# Nanobody design against a Faustovirus ubiquitin-like domain-containing protein

Target, the ubiquitin-like domain-containing protein from Faustovirus: MQIFTKGLYKGTFDVRGEVLWCDLIGAIIKRIPCATLDDIYVVYNGRCVDTDSRQTLTQIGLKDCATIDIFGRMRGSCVKCKTTDKK

Starting nanobody, numbered sequentially along the chain: QVQLVESGGGLVQPRGSLRLSCAASGFTVSSYDMSWYRQAPGKEREMVSTIFGSIGGTNYSDSVKGRFTISRDNAKNTVYLHMNSLKPEDTAVYYCNADDGSYSPWGQGTQVTVSS

Predicted complex (target, then binder):
């Protein structure tokens, strides 16, 4: 499937749907100079998706030609994106 | 004794095509994320495309999406960059490298010149 990225990295990833979300995010972060997982948050369909989720791209609900947005994190920004489902 | 040798560059007219080759020795290309980079005179080196050993699949920067195709031949331990619809702004020295930093030395690259 093709995945488009916007924001801090603008590109196209052609990967299989069984790839884990956290592994895709790891590949994206390597494209962003001097960035770590704590420096970004990721939005799909208007919702933050936890960057360390171990769901597959298909389980997250990504479809072919999906677009995900990569944003820079500021102090006091959304902390909930790091701990989805841990309550 | 890690080596990366880029080849296949040359002078080409606009909308032309070239295939670049990156022959590797001392490591297995399929075990790494392998990238093509380019550097035009007076500009910083920029990443163009990656073929992943980690997650599988490929990545392209927006500037080359739809025009360039990265591929790998594991039997020859070689990575290719197929460049189509070339533009004068694609003029640069092209390099390949592994993305994990373990292969920090850059080769001499291969010059691609697209006439204006």
């Amino acid at each position: 499937m093709q995945i488009f990225t916007k924001g801090l990295y603008k590109g196209t990833f052609d990967v299989r749907g069984e790839v884990l979300w956290c592994d895709l995010i790891g590949a994206i972060i390597k494209r962003i100079p001097c960035a770590t997982l704590d420096d970004i948050y990721v939005v799909y369909n208007g919702r933050c998706v936890d960057t360390d989720s171990r769901q597959t791209l298909t389980q997250i609900g990504l479809k072919d030609c999906a677009t995900i947005d990569i944003f820079g994190r500021m102090r006091g920004s959304c902390v909930k994106c790091k701990t989805t489902d841990k309550k | 004794q890690v080596q990366l040798v880029e080849s296949g560059g040359g002078l080409v007219q606009p909308r032309g095509s070239l295939r670049l080759s990156c022959a590797a020795s001392g490591f297995t290309v399929s075990s790494y994320d392998m990238s093509w980079y380019r550097q035009a005179p007076g500009k910083e080196r920029e990443m163009v495309s990656t073929i992943f050993g980690s997650i599988g699949g490929t990545n392209y920067s927006d500037s080359v999406k739809g025009r360039f195709t990265i591929s790998r031949d594991n039997a020859k331990n070689t990575v290719y960059l197929h460049m189509n619809s070339l533009k004068p702004e694609d003029t640069a020295v092209y390099y390949c490298n592994a993305d994990d930093g373990s292969y920090s030395p850059w080769g001499q690259g291969t010059q691609v010149t697209v006439s204006s």

Each mutation's effect was inferred from structure prediction, so structures and outcomes alike are computed rather than measured.

1. With p.Thr58Val in CDR2, predicted affinity increased greatly, and this candidate became the working design. The starting nanobody had no reliable placement on the target, whereas Val58 now formed a backbone hydrogen bond with target Asp14. Threonine can make the same bond, so the contact alone did not explain the gain.

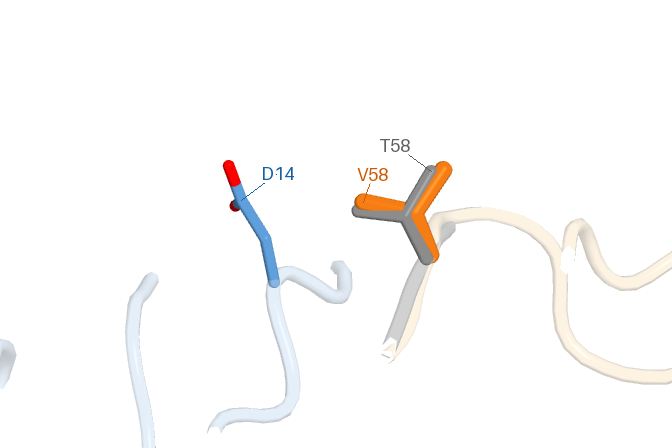
Mutation p.Thr58Val beside target Asp14, with the old side chain gray, the new one orange and target residues blue. Dashes in these pictures mark polar contacts in a single prediction; the text counts only contacts that most of the models share.

2. The CDR2 mutation p.Gly57Ala was predicted to be very harmful and was dropped. Gly57 had only grazed target Asp14 and Val15, and with alanine the model could no longer place the nanobody reliably. The added methyl may have been hard to accommodate in this version of the loop.

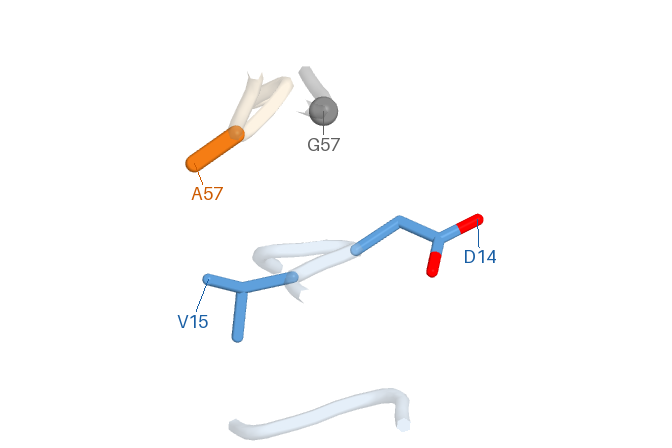
Mutation p.Gly57Ala with target Asp14 and Val15.

3. Combining p.Gly57Ala with p.Ser102Asp and p.Tyr103Thr in CDR3 gave a candidate expected to be a weaker binder, and it was not kept. Ala57 rested against target Val15, while neither CDR3 position had a lasting contact before or after. Binder Asp33 gained a salt bridge to target Lys30, but binder Met47 and Thr50 lost their hold on target Arg31.

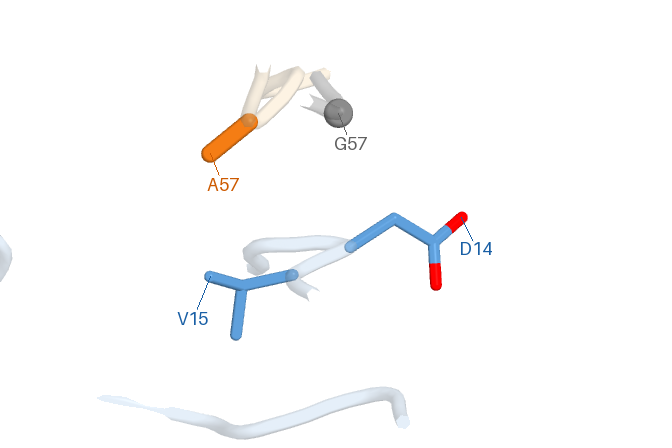
Mutation p.Gly57Ala near target Asp14 and Val15.

4. Predicted affinity fell sharply with p.Phe52Gln, p.Val58Asn and p.Asn59His, all in CDR2, and the candidate was discarded. Phe52 had lain against target Phe13, Ala27 and Arg31. Asn59 had touched target Phe13 and hydrogen-bonded to Tyr9, Arg31 and the Thr12 backbone. No dependable complex remained; losing the aromatic ring was a plausible cause, though it was not tested alone.

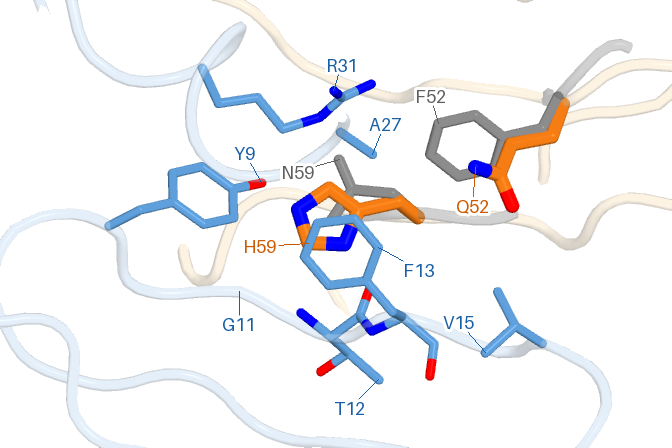
Mutations p.Asn59His and p.Phe52Gln, laid onto the earlier pose, with target Tyr9, Thr12, Phe13, Ala27 and Arg31.

5. The pair p.Gly57Tyr and p.Ser102Asn was expected to make a much weaker binder and was set aside. The nanobody's placement became uncertain. Since Ser102 had made no consistent contact, the likelier problem was a bulky ring where glycine had skimmed target Asp14 and Val15.

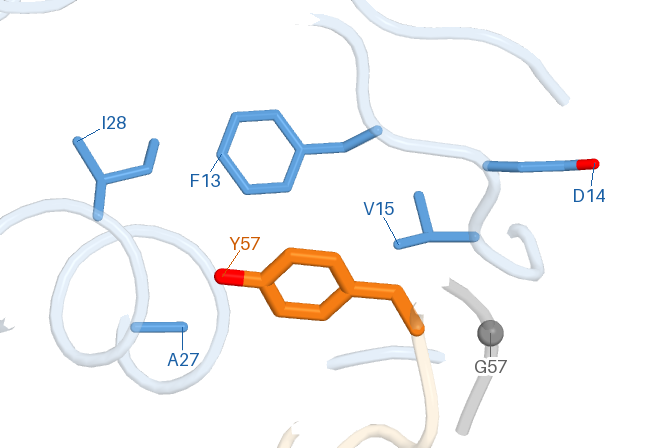
Mutation p.Gly57Tyr with target Phe13, Asp14, Val15, Ala27 and Ile28.

6. Together, p.Ser54Asp, p.Val58Thr and p.Tyr103Ser were predicted to be strongly harmful, leaving the working design unchanged. Ser54 in CDR2 and Tyr103 had not engaged the target steadily, but Val58 had bonded to target Asp14. The model again found no reliable arrangement, as with Thr58 in the starting sequence, although the other mutations may have contributed.

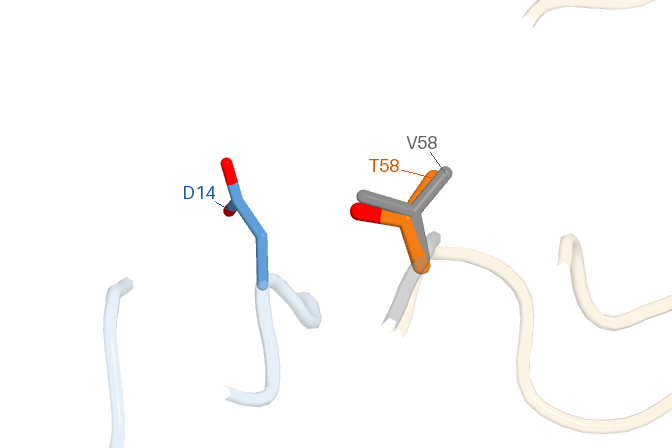
Mutation p.Val58Thr beside target Asp14.

7. With p.Gly57Ala and p.Asn59Phe, predicted affinity increased, and both entered the working design. Ala57 nestled against target Phe13 and Val15. Phe59 traded asparagine's hydrogen bonds for broad contact along the target from Tyr9 to Phe13. Binder Asp33 also paired with target Lys30, and binder Ile55 reached target Leu24, though some contacts with target Arg31 and Thr12 were lost. Because Ala57 alone had been predicted to be harmful, Phe59 made the difference here, probably by covering more surface.

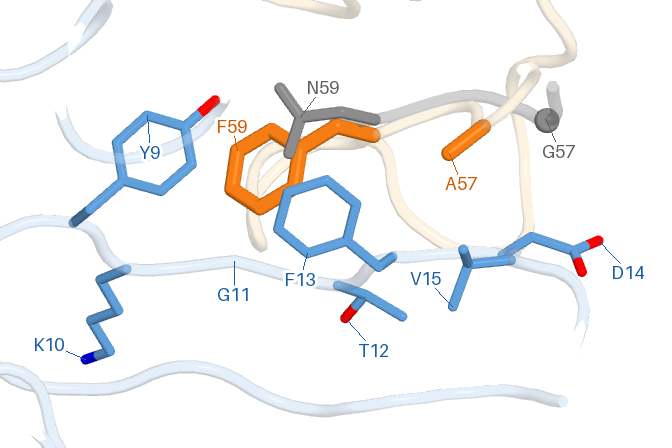
Mutations p.Asn59Phe and p.Gly57Ala along target Tyr9 to Val15.

8. In CDR3, p.Asp100Glu was predicted to be harmless but no real help, so it was not adopted. Asp100 had formed a salt bridge with target Arg31, whereas the longer glutamate only brushed target Lys30. Binder Asp62 gained contact with target Lys10. That particular bridge to Arg31 therefore appeared dispensable.

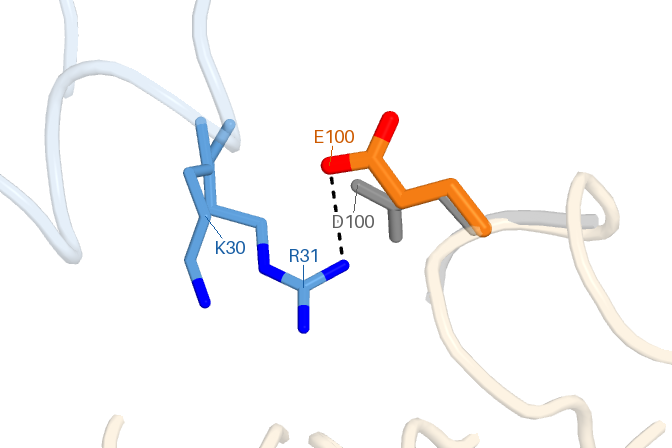
Mutation p.Asp100Glu with target Lys30 and Arg31.

9. The candidate carrying p.Gly56Pro in CDR2 was expected to be a stronger binder and became the working design. Gly56 had no regular partner, but the proline ring sat against target Val19. Binder Asp99 also gained packing and a salt bridge with target Arg31. Proline may have both added nonpolar contact and stiffened the loop in a useful shape.

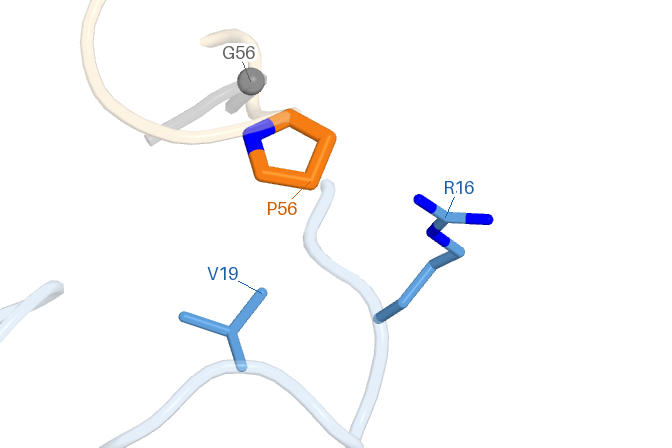
Mutation p.Gly56Pro near target Arg16 and Val19, with the old binder laid onto the new pose.

10. Predicted affinity decreased with p.Phe52Tyr, which was not retained. Phe52 had contacted target Tyr9, Phe13, Ala27 and Arg31. Tyrosine kept Phe13 and Ala27 and hydrogen-bonded to Tyr9, but no longer packed against Arg31. Despite some new contacts elsewhere, binder Ala57 lost target Phe13, and binder Phe59 and Asp62 lost target Lys10. Accommodating the hydroxyl seemed to unsettle the neighboring interface.

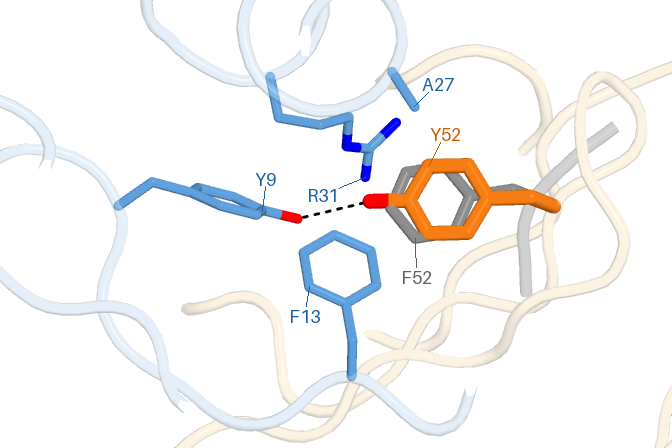
Mutation p.Phe52Tyr among target Tyr9, Phe13, Ala27 and Arg31.

11. The combination of p.Ile55Val, p.Val58Thr and p.Gly101Arg was predicted to be helpful, and all were carried forward. In CDR2, Ile55 had leaned on target Asp23, Leu24 and Ala27, whereas the smaller valine met target Val19. Thr58 kept the backbone bond to target Asp14 without valine's packing, so valine was not essential in this remodeled loop. Position 101 in CDR3 had no stable contact either way. The contacts did not reveal which mutation produced the gain.

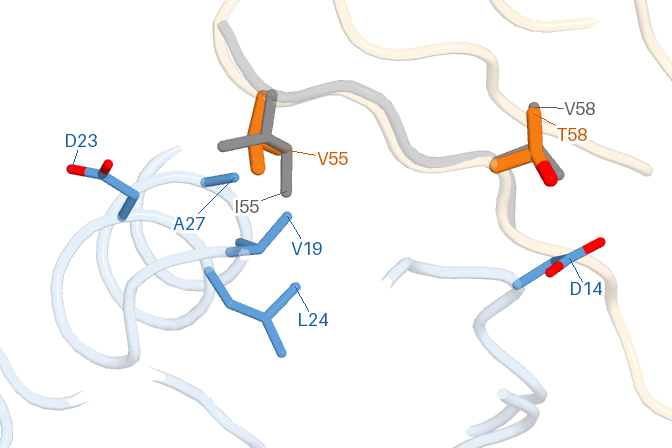
Mutations p.Ile55Val and p.Val58Thr with target Asp14, Val19, Asp23, Leu24 and Ala27.

12. With p.Phe52Val and p.Val55Asn, the candidate was expected to bind far more weakly and was rejected. No trustworthy complex was obtained. Valine could hardly span the surface that Phe52 had covered, and asparagine put a polar group where Val55 had met target Val19. Either could have been responsible.

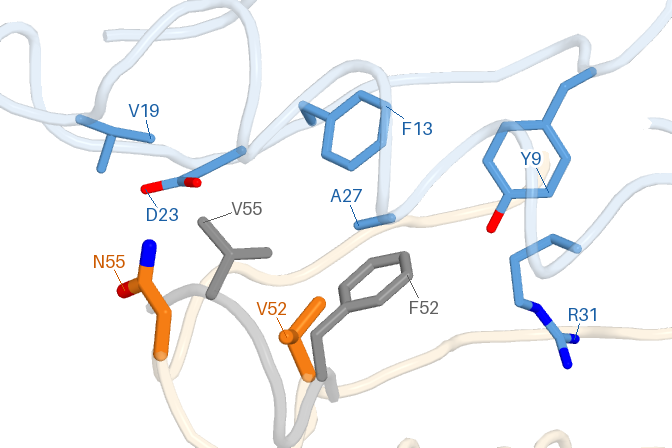
Mutations p.Phe52Val and p.Val55Asn, laid onto the earlier pose, with target Tyr9, Phe13, Val19, Ala27 and Arg31.

13. Introducing p.Ser35Thr in CDR1 with p.Phe52Leu and p.Phe59Trp lowered predicted affinity, so the working design stood. Thr35 turned a glancing contact with target Arg31 into a hydrogen bond. Trp59 bonded to the target's Lys10 backbone but no longer packed on Lys10 or Thr12, and Leu52 retained only target Phe13. Binder Asp62 also lost its salt bridge to target Lys10. New polar contacts with Arg31 apparently did not offset these losses.

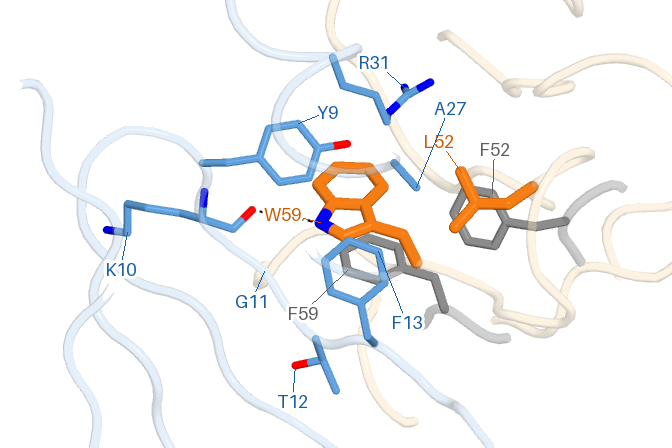
Mutations p.Phe59Trp and p.Phe52Leu with target Tyr9 to Phe13, Ala27 and Arg31.

14. The CDR1 mutation p.Asp33Gln caused a large decrease in predicted affinity and was dropped. Asp33 had formed a salt bridge with target Lys30, and neutral glutamine left the nanobody without a reliable placement. This suggested that the charge pair was an important anchor.

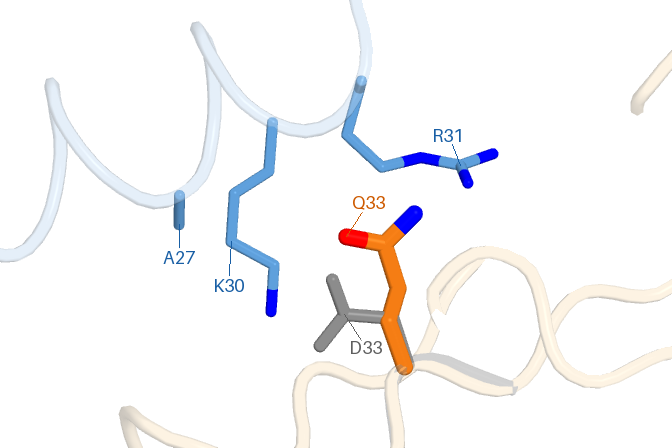
Mutation p.Asp33Gln, laid onto the earlier pose, with target Ala27, Lys30 and Arg31.

15. In CDR2, p.Thr50Ser was predicted to be harmful and was not kept. Thr50 had only lightly touched target Tyr9 and Arg31, while serine hydrogen-bonded to Arg31. However, packing was lost between binder Ala57 and target Phe13, and between binder Asp99 and target Arg31. Threonine's methyl may have helped position the surrounding side chains.

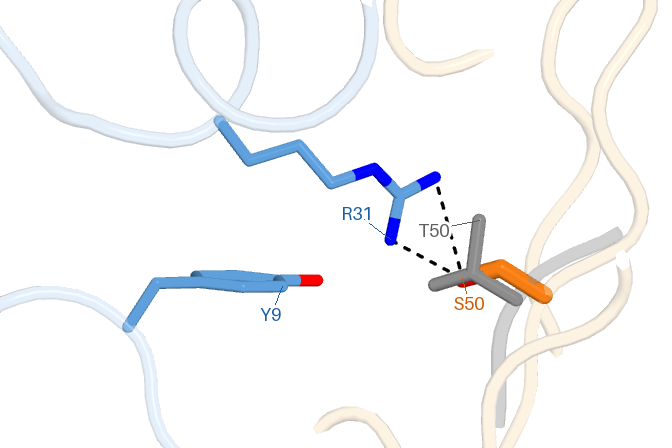
Mutation p.Thr50Ser with target Tyr9 and Arg31.

16. A much weaker binder was expected from p.Phe52Leu with p.Thr58Ile, and both were discarded. Ile58 preserved the backbone bond to target Asp14, but Leu52 merely grazed target Ala27 and Arg31, giving up Tyr9 and Phe13. Binder Ala57 and Asp99 also lost packing, despite gains at Thr50 and Val55. Leucine again seemed a poor substitute for the ring, though its effect was not isolated.

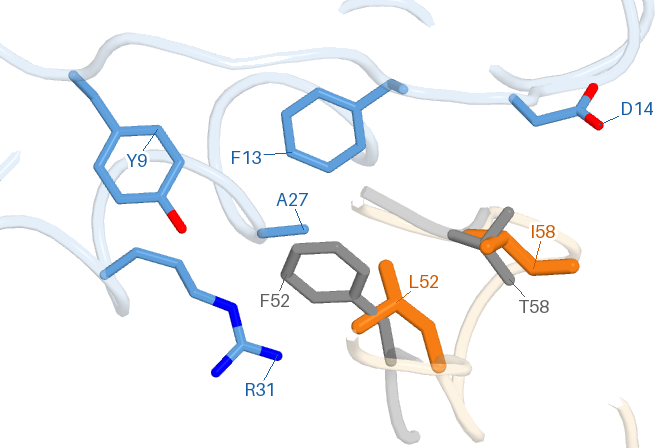
Mutations p.Phe52Leu and p.Thr58Ile with target Tyr9, Phe13, Asp14, Ala27 and Arg31.

Candidate 11 was the best overall, with a confidently modeled interface and far higher predicted affinity than the start: QVQLVESGGGLVQPRGSLRLSCAASGFTVSSYDMSWYRQAPGKEREMVSTIFGSVPATFYSDSVKGRFTISRDNAKNTVYLHMNSLKPEDTAVYYCNADDRSYSPWGQGTQVTVSS

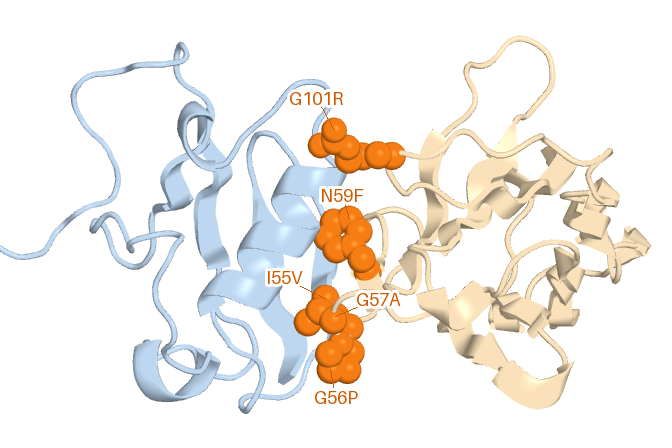
The final complex, with the target pale blue, the binder pale orange and side chains that differ from the start as orange spheres.

The predictions favored a binder that covered the target's strand and helix around Phe13 with nonpolar side chains from CDR2. Binder Phe52 spanned target Tyr9, Phe13, Ala27 and Arg31, while Phe59 lay along Tyr9 to Phe13. Compact residues suited the loop between them: Val55 and Pro56 against target Val19, and Ala57, when accompanied by Phe59, against target Phe13 and Val15. Backbone hydrogen bonds joined binder positions 58 and 60 to target Asp14 and Thr12, and the side chain preferred at 58 appeared to depend on context.

Around this patch, the models paired acidic binder residues with the target's basic ones: Asp33 with Lys30, Asp99 with Arg31 and framework Asp62 with Lys10. They argued against neutralizing binder Asp33, replacing Phe52 or trimming Thr50, and, less directly, against bulk at 57 or a polar residue at 55. New hydrogen bonds were not favored when they came at the cost of established packing.